# Mutating a minibinder against a putative pterin-4-alpha-carbinolamine dehydratase

The starting design is a helical minibinder of 93 residues with no well-defined resting place on its target, a putative pterin-4-alpha-carbinolamine dehydratase from bacteria. All structures and effects on binding described here come from computational prediction, not from laboratory measurement.

Target sequence: MADKMDARQIKEALASLPGWRLNEAYTGIKGDKSPHDAIERAFDFPDFSAAWGFMNRCALEAEKGDHHPDWSNCYNQVVVRLTTHHCGGVSELDFALARRMNAFCNQR

Starting binder: GKPFKDLTDYESVDPILQALRIYLKEKAKEGNPDYLDFLAKLDKLYEEKGGKVSLTDLVFFFMEIRKQNLEKFKQVNNDAIDFILDYYDKNLN

Here is the predicted structure of the unmutated complex.
Amino acid sequence: MADKMDARQIKEALASLPGWRLNEAYTGIKGDKSPHDAIERAFDFPDFSAAWGFMNRCALEAEKGDHHPDWSNCYNQVVVRLTTHHCGGVSELDFALARRMNAFCNQR
Amino acid sequence: GKPFKDLTDYESVDPILQALRIYLKEKAKEGNPDYLDFLAKLDKLYEEKGGKVSLTDLVFFFMEIRKQNLEKFKQVNNDAIDFILDYYDKNLN
């Protein structure tokens, strides 16, 4: 089970993770009863095809790691929010997936 | 190989599937029958889709295996996903 990271650990990890930011008031799509930490990034692509291909690669990684994003897609945009609900905040699982998403975004 | 942005989820992934099937058959020869059982499920998907399985179809296939909570296939499922992701890494650069 992944451990919840504190604010200092999150800040340090974010320093090496371009494009992601901390959201300390994340309530999820369903409006969770208590806000908690999540990390989030918006990705922009040339078109829908590129965005969808990115999402499919991310989906494979998420399934392998048994850790899935809260995300949405509108045409060429994908907005991603990562949190670890069983620990009530952000864990290394979120950063591991975020790093893979950044790698997929930079592939040609 | 083509850049990834030229390969949409609407295009067939036949080359990847052919390579994956060969990989799974070789893993099965190492003595784990779960790879044969998994390959049978993958072949059924291929037949159901008329030989034109998309990347999106594969994603849902892997999710359905996990949804069934079959510990039998957990490792095989992950090995197949690793193979596909590695294939993309090698062929998109």
């Amino acid at each position: 089970m992944a451990d919840k990271m504190d604010a200092r650990q999150i800040k340090e990890a974010l320093a090496s993770l371009p494009g992601w930011r901390l959201n300390e008031a994340y309530t999820g799509i369903k409006g969770d009863k208590s806000p908690h930490d999540a990390i989030e990034r918006a990705f922009d692509f040339p078109d829908f095809s590129a965005a969808w291909g990115f999402m499919n690669r991310c989906a494979l990684e998420a399934e392998k790691g048994d850790h899935h994003p809260d995300w949405s897609n509108c045409y060429n945009q994908v907005v991603v929010r990562l949190t670890t609900h069983h620990c009530g905040g952000v864990s290394e699982l979120d950063f591991a997936l975020a790093r893979r998403m950044n790698a997929f975004c930079n592939q040609r | 190989g083509k850049p990834f942005k030229d390969l949409t989820d609407y295009e067939s992934v036949d080359p990847i599937l052919q390579a994956l099937r060969i990989y799974l058959k070789e893993k099965a020869k190492e003595g784990n029958p779960d790879y044969l059982d998994f390959l049978a499920k993958l072949d059924k998907l291929y037949e159901e889709k008329g030989g034109k399985v998309s990347l999106t179809d594969l994603v849902f296939f892997f999710m359905e295996i996990r949804k069934q909570n079959l510990e039998k296939f957990k490792q095989v499922n992950n090995d197949a996903i690793d193979f596909i992701l590695d294939y993309y890494d090698k062929n998109l650069n």

Each design is made from, and compared with, the parent sequence, meaning the best binder up to that point. Mutations are always in the binder.

## Arg66 to Glu

When Arg66 to Glu is modeled, the complex with the target is destabilized. The mutation reverses a charge on helix 3, but neither version is placed reliably enough for contacts to explain the loss. Arg66 stays.

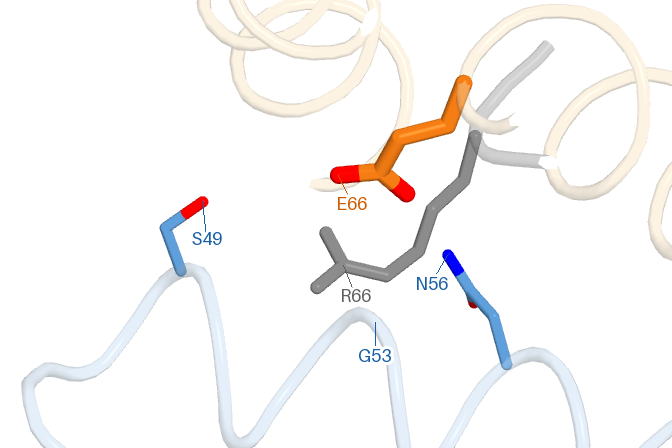
Arg66 to Glu with the old binder overlaid on the new pose, showing the old side chain in gray, the new one in orange, and target Ser49, Gly53 and Asn56 in blue. In every panel, a dashed line is a polar contact in that particular model; only those that persist from model to model count as bonds in the text.

## Pro3 to Ser and Thr56 to Ser

With Pro3 to Ser and Thr56 to Ser in place, the target is predicted to be engaged about as well as by the parent sequence. A loop loses a rigid proline and helix 3 loses a methyl group, while the binder's position remains uncertain. Neither mutation is kept.

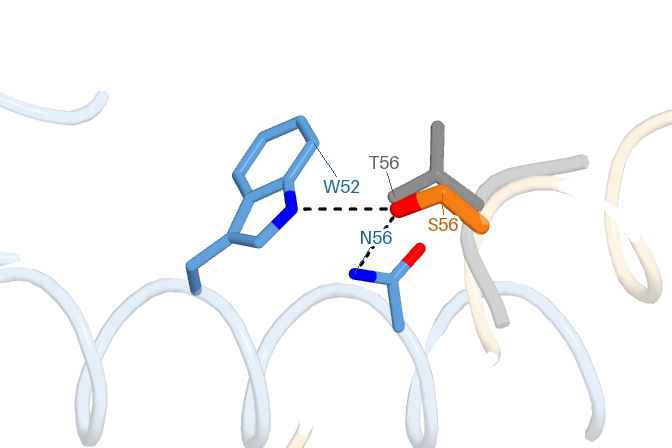
Thr56 to Ser, with target Trp52 and Asn56.

## Thr56 to Gln

Note: Thr56 to Gln is expected to leave the complex essentially unchanged. Glutamine offers a longer polar side chain on helix 3, yet no dependable binding mode emerges. Thr56 stays.

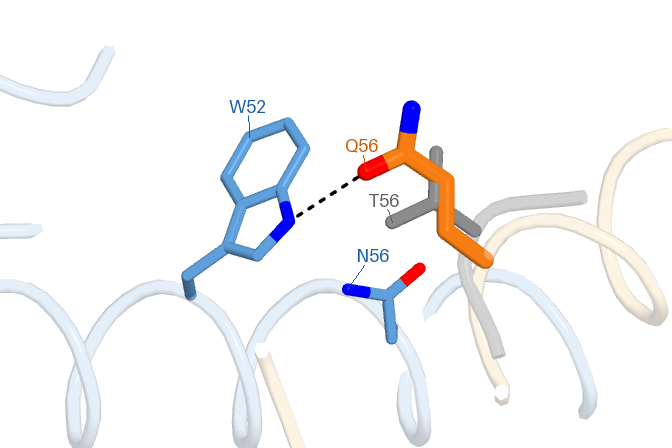
Thr56 to Gln, with target Trp52 and Asn56.

## Asn77 to Arg

Think of Asn77 to Arg as a large upgrade to predicted binding. The binder now settles into a defined position. From helix 4, Arg77 lies against target Glu63, forms a salt bridge with it, and hydrogen bonds to the backbone of target Glu63 and Lys64.

Asparagine is short and neutral, whereas arginine carries a positive charge and several hydrogen bond donors at the end of a long side chain. That combination probably anchors the binder by reaching both the acid and the nearby backbone. This design becomes the parent sequence.

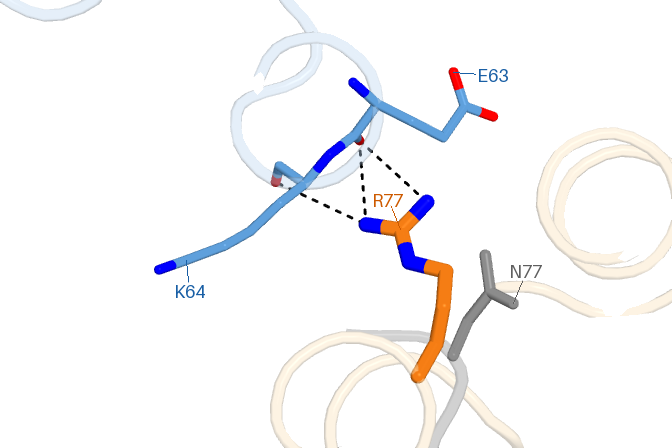
Asn77 to Arg, with target Glu63 and Lys64.

## Tyr10 to His

When Tyr10 to His is modeled, the complex is largely unaffected. Tyr10 on helix 1 rests against target Ser49, while the smaller histidine finds no lasting partner, so that contact seems to contribute little. Tyr10 stays.

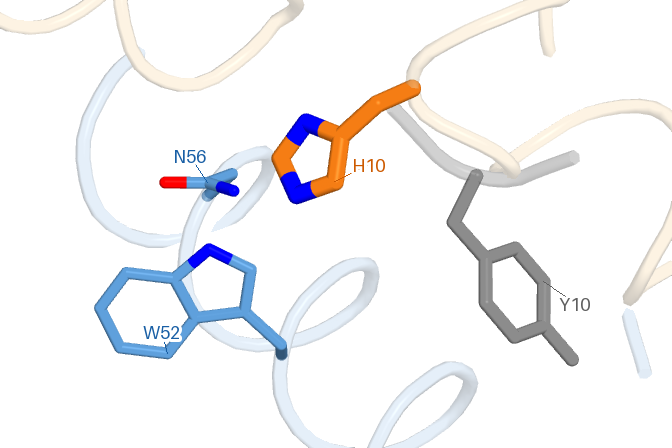
Tyr10 to His, with target Trp52 and Asn56 and the old binder overlaid on the new pose.

## Thr56 to Leu and Phe62 to Leu

With Thr56 to Leu and Phe62 to Leu in place, predicted engagement of the target roughly matches that of the parent sequence. Both sit on helix 3. Thr56 hydrogen bonds to target Trp52 and Asn56, which the nonpolar Leu56 only grazes, while Leu62 keeps phenylalanine's contact with target Leu60.

The binder also shifts. Its Met63 comes to rest on target Ala59 and Glu63, as its Leu55 and Val59 lose contact with target Asn56 and Ala59, respectively. The gains may offset the losses. Neither mutation is kept.

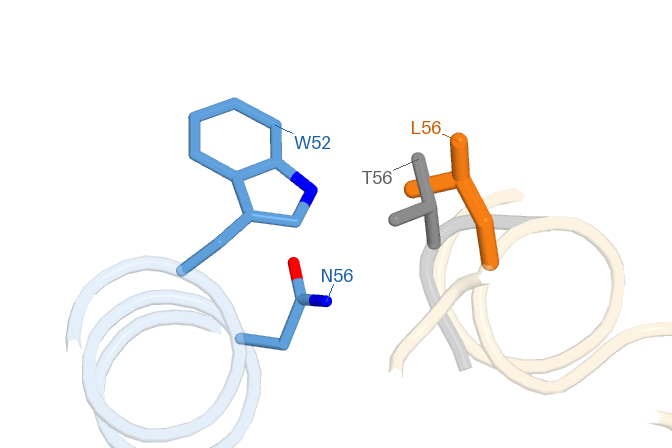
Thr56 to Leu, with target Trp52 and Asn56.

## Arg77 to Glu

Note: Arg77 to Glu is expected to weaken the complex severely. The salt bridge to target Glu63 and the backbone hydrogen bonds go, and the binder can no longer be placed reliably. Glutamate lacks arginine's donors and would likely be repelled by the target's acid. Arg77 stays.

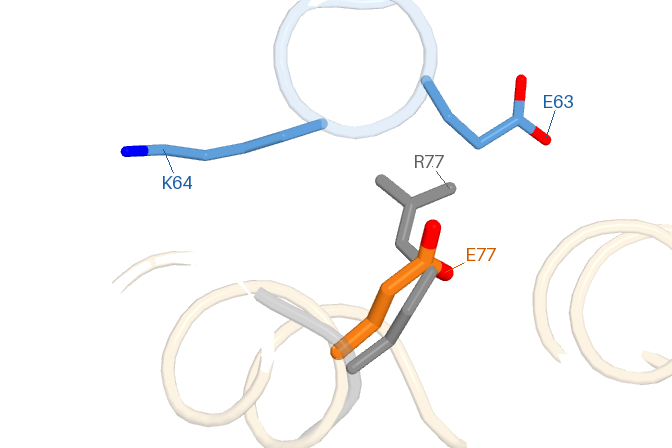
Arg77 to Glu, with target Glu63 and Lys64 and the variant overlaid on the earlier pose.

## Met63 to Ala

Think of Met63 to Ala as a neutral mutation for predicted binding. Either side chain on helix 3 only brushes target Glu63, which suggests that bulk matters little here. Binder Arg77 also loses its close packing against that glutamate, at no evident cost. Met63 stays.

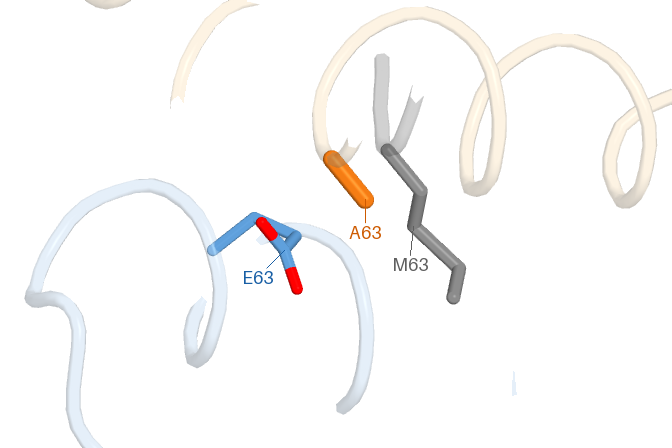
Met63 to Ala, with target Glu63.

## Arg66 to Val

When Arg66 to Val is modeled, the complex is destabilized. Arg66 reaches from helix 3 to form salt bridges with target Glu63 and Asp66, whereas the short, uncharged valine makes no persistent contact. Losing those charge pairs is the likely cause, and new packing between binder Met63 and target Glu63 does not make up for it. Arg66 stays.

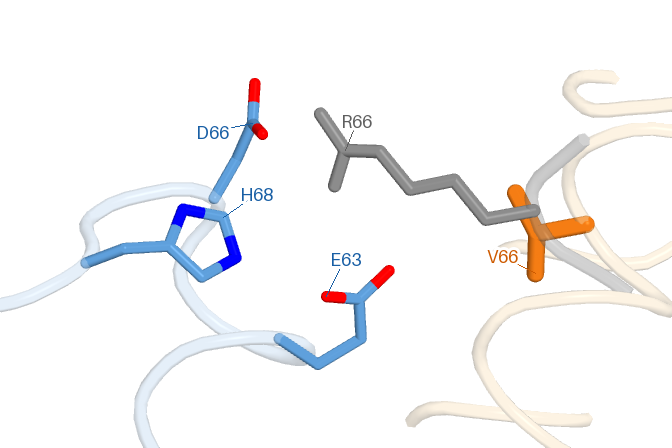
Arg66 to Val, with target Glu63, Asp66 and His68.

## Arg77 to Leu

With Arg77 to Leu in place, the target is predicted to be engaged far worse than by the parent sequence. Leucine cannot supply the salt bridge to target Glu63 or the hydrogen bonds to the nearby backbone, and the binding mode again becomes uncertain. Since a neutral residue also fails here, repulsion alone is unlikely to explain the glutamate result. Arg77 stays.

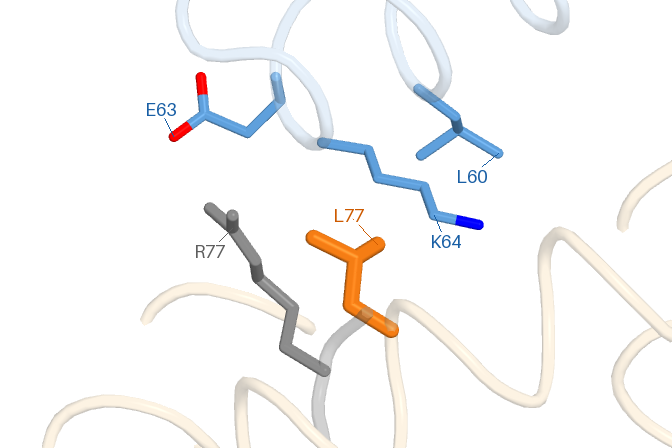
Arg77 to Leu, with target Leu60, Glu63 and Lys64.

## Ala19 to Asp and Phe62 to Met

Note: Ala19 to Asp together with Phe62 to Met is expected to strengthen the complex greatly. Position 19 on helix 1 has no regular partner on the target before or after. On helix 3, Phe62 leans on target Leu60, while the more flexible Met62 only skims target Leu60 and Glu63.

These contacts do not explain the gain, and neither mutation can be credited alone. Both enter the parent sequence.

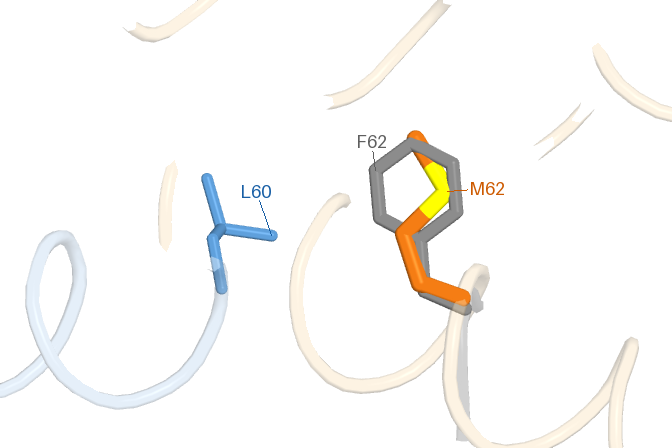
Phe62 to Met, with target Leu60.

## Asn93 to Ser

Think of Asn93 to Ser as making little difference to predicted binding. The binder's last residue has only a glancing contact with target Gln107, and serine lets go of it. The contact appears dispensable, and Asn93 stays.

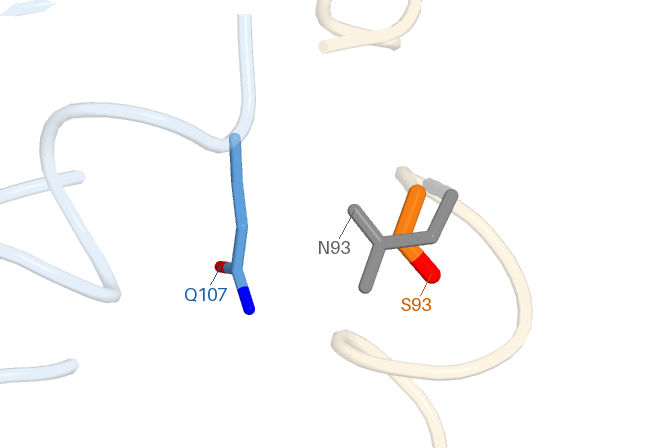
Asn93 to Ser, with target Gln107.

## Ser12 to Gln

When Ser12 to Gln is modeled, the complex is stabilized. Neither residue holds on to the target, so the contacts offer no explanation. Glutamine generally suits a helix better than serine and might steady helix 1, though that is conjecture. Gln12 joins the parent sequence.

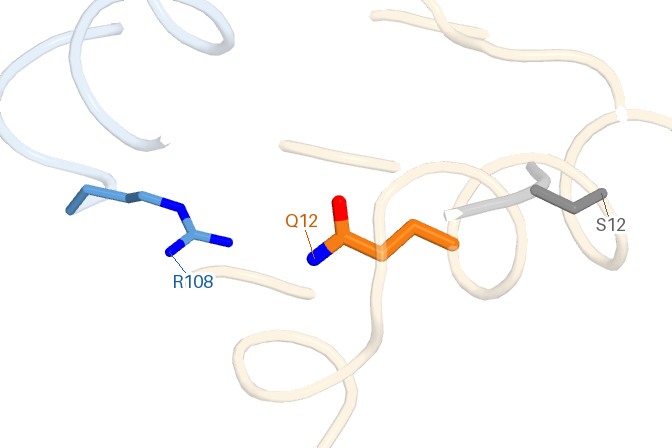
Ser12 to Gln, with target Arg108 and the old binder overlaid on the new pose.

## Arg77 to Gln and Tyr88 to Ile

With Arg77 to Gln and Tyr88 to Ile in place, predicted engagement falls far below that of the parent sequence. The uncharged Gln77 keeps none of arginine's interactions with target Glu63. Further along helix 4, Ile88 still lies against target Arg57, and binder Asp89 gains packing with target Gln107.

The other results at position 77 make the missing arginine the main suspect, but this design does not separate the two mutations. Both are dropped.

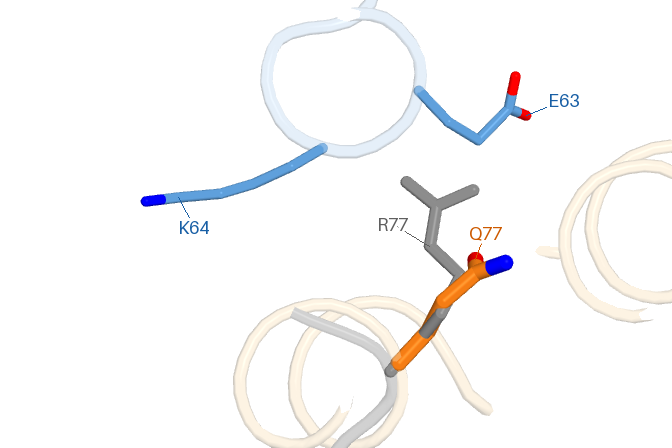
Arg77 to Gln, with target Glu63 and Lys64.

## Val59 to Ile and Val76 to Ile

Note: Val59 to Ile combined with Val76 to Ile is expected to weaken the complex sharply. Ile59 on helix 3 meets the same target residues as valine (Asn56, Ala59 and Leu60), and position 76 on helix 4 has no sustained target contact in either form. Binder Thr56, however, loses its hydrogen bond to target Trp52.

The added bulk might crowd the interface at position 59 or disturb the binder's own packing at position 76, and the cause remains unresolved. Both valines stay.

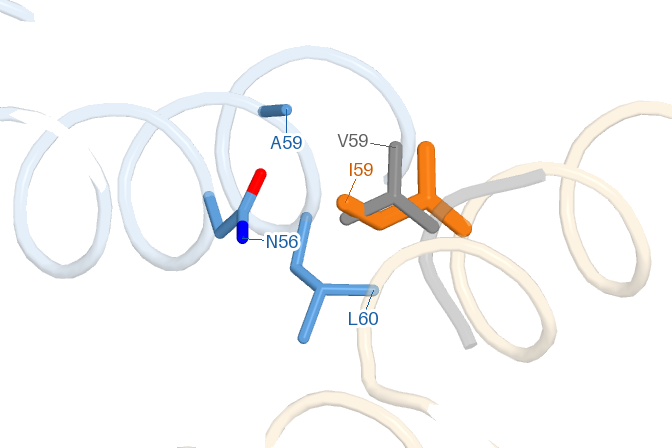
Val59 to Ile, with target Asn56, Ala59 and Leu60.

## Tyr88 to Ala

Think of Tyr88 to Ala as a downgrade to predicted binding. Tyrosine on helix 4 offers a broad surface to target Arg57, and alanine is probably too small to reach it. Binder Asp89 and Leu92 gain packing with target Gln107 and Arg108, respectively, without recovering the loss. Tyr88 stays.

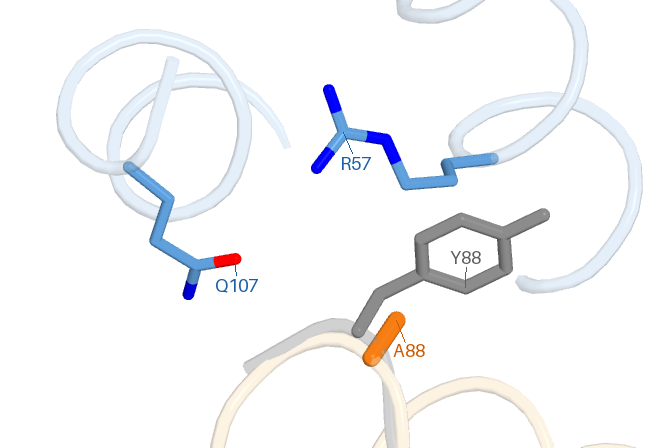
Tyr88 to Ala, with target Arg57 and Gln107.

## Leu92 to Val

When Leu92 to Val is modeled, the complex is destabilized. Both residues touch target Gln107 from the end of helix 4, so no lost partner accounts for the result. The shorter, beta-branched valine may fit less snugly or support the helix less well. Leu92 stays.

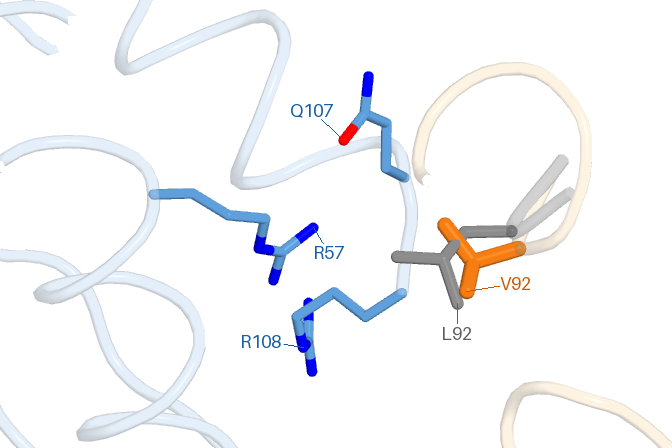
Leu92 to Val, with target Arg57, Gln107 and Arg108.

## The resulting binder

The best design carries Ser12 to Gln, Ala19 to Asp, Phe62 to Met and Asn77 to Arg. It is predicted to bind far better than the starting design, through a confidently modeled interface on helices 3 and 4.

Final binder: GKPFKDLTDYEQVDPILQDLRIYLKEKAKEGNPDYLDFLAKLDKLYEEKGGKVSLTDLVFFMMEIRKQNLEKFKQVRNDAIDFILDYYDKNLN

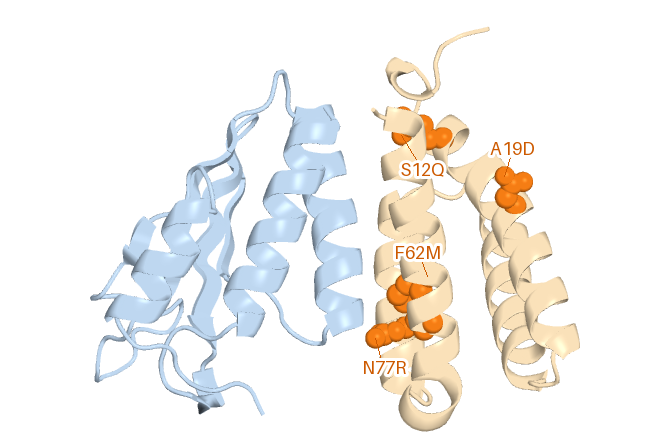
The whole final complex, with the target in pale blue, the binder in pale orange and the side chains that differ from the start as orange spheres.

## What this target wants from a binder

Above all, the predictions favor long, positively charged side chains facing target Glu63. Binder Arg77 engages both its acid and its backbone, and Arg66 adds a salt bridge from helix 3.

Along helix 4, the favored design presents sizeable nonpolar or aromatic side chains. Ile81 meets target Leu60 and Lys64, Leu85 sits among target Arg57, Leu60, Glu61 and Phe104, Tyr88 covers target Arg57, and Leu92 touches target Gln107. Among its polar residues, Asn78 rests against target Lys64, Asp82 forms a salt bridge with that lysine, and Asp89 hydrogen bonds to target Gln107. Of these positions, only 88 and 92 are probed by mutation.

On helix 3, Leu55 and Val59 lie against the target helix around Asn56, and Met63 meets target Glu63. Binder Thr56 hydrogen bonds to target Trp52 and Asn56, although positions 56 and 63 both tolerate some change. The predictions also favor Gln12 and the pair of Asp19 and Met62 in the binder, for reasons the contacts do not reveal.

They disfavor Asn, Glu or Leu at binder position 77, Glu or Val at 66, Ala at 88 and Val at 92, along with the combinations of Gln77 with Ile88 and Ile59 with Ile76.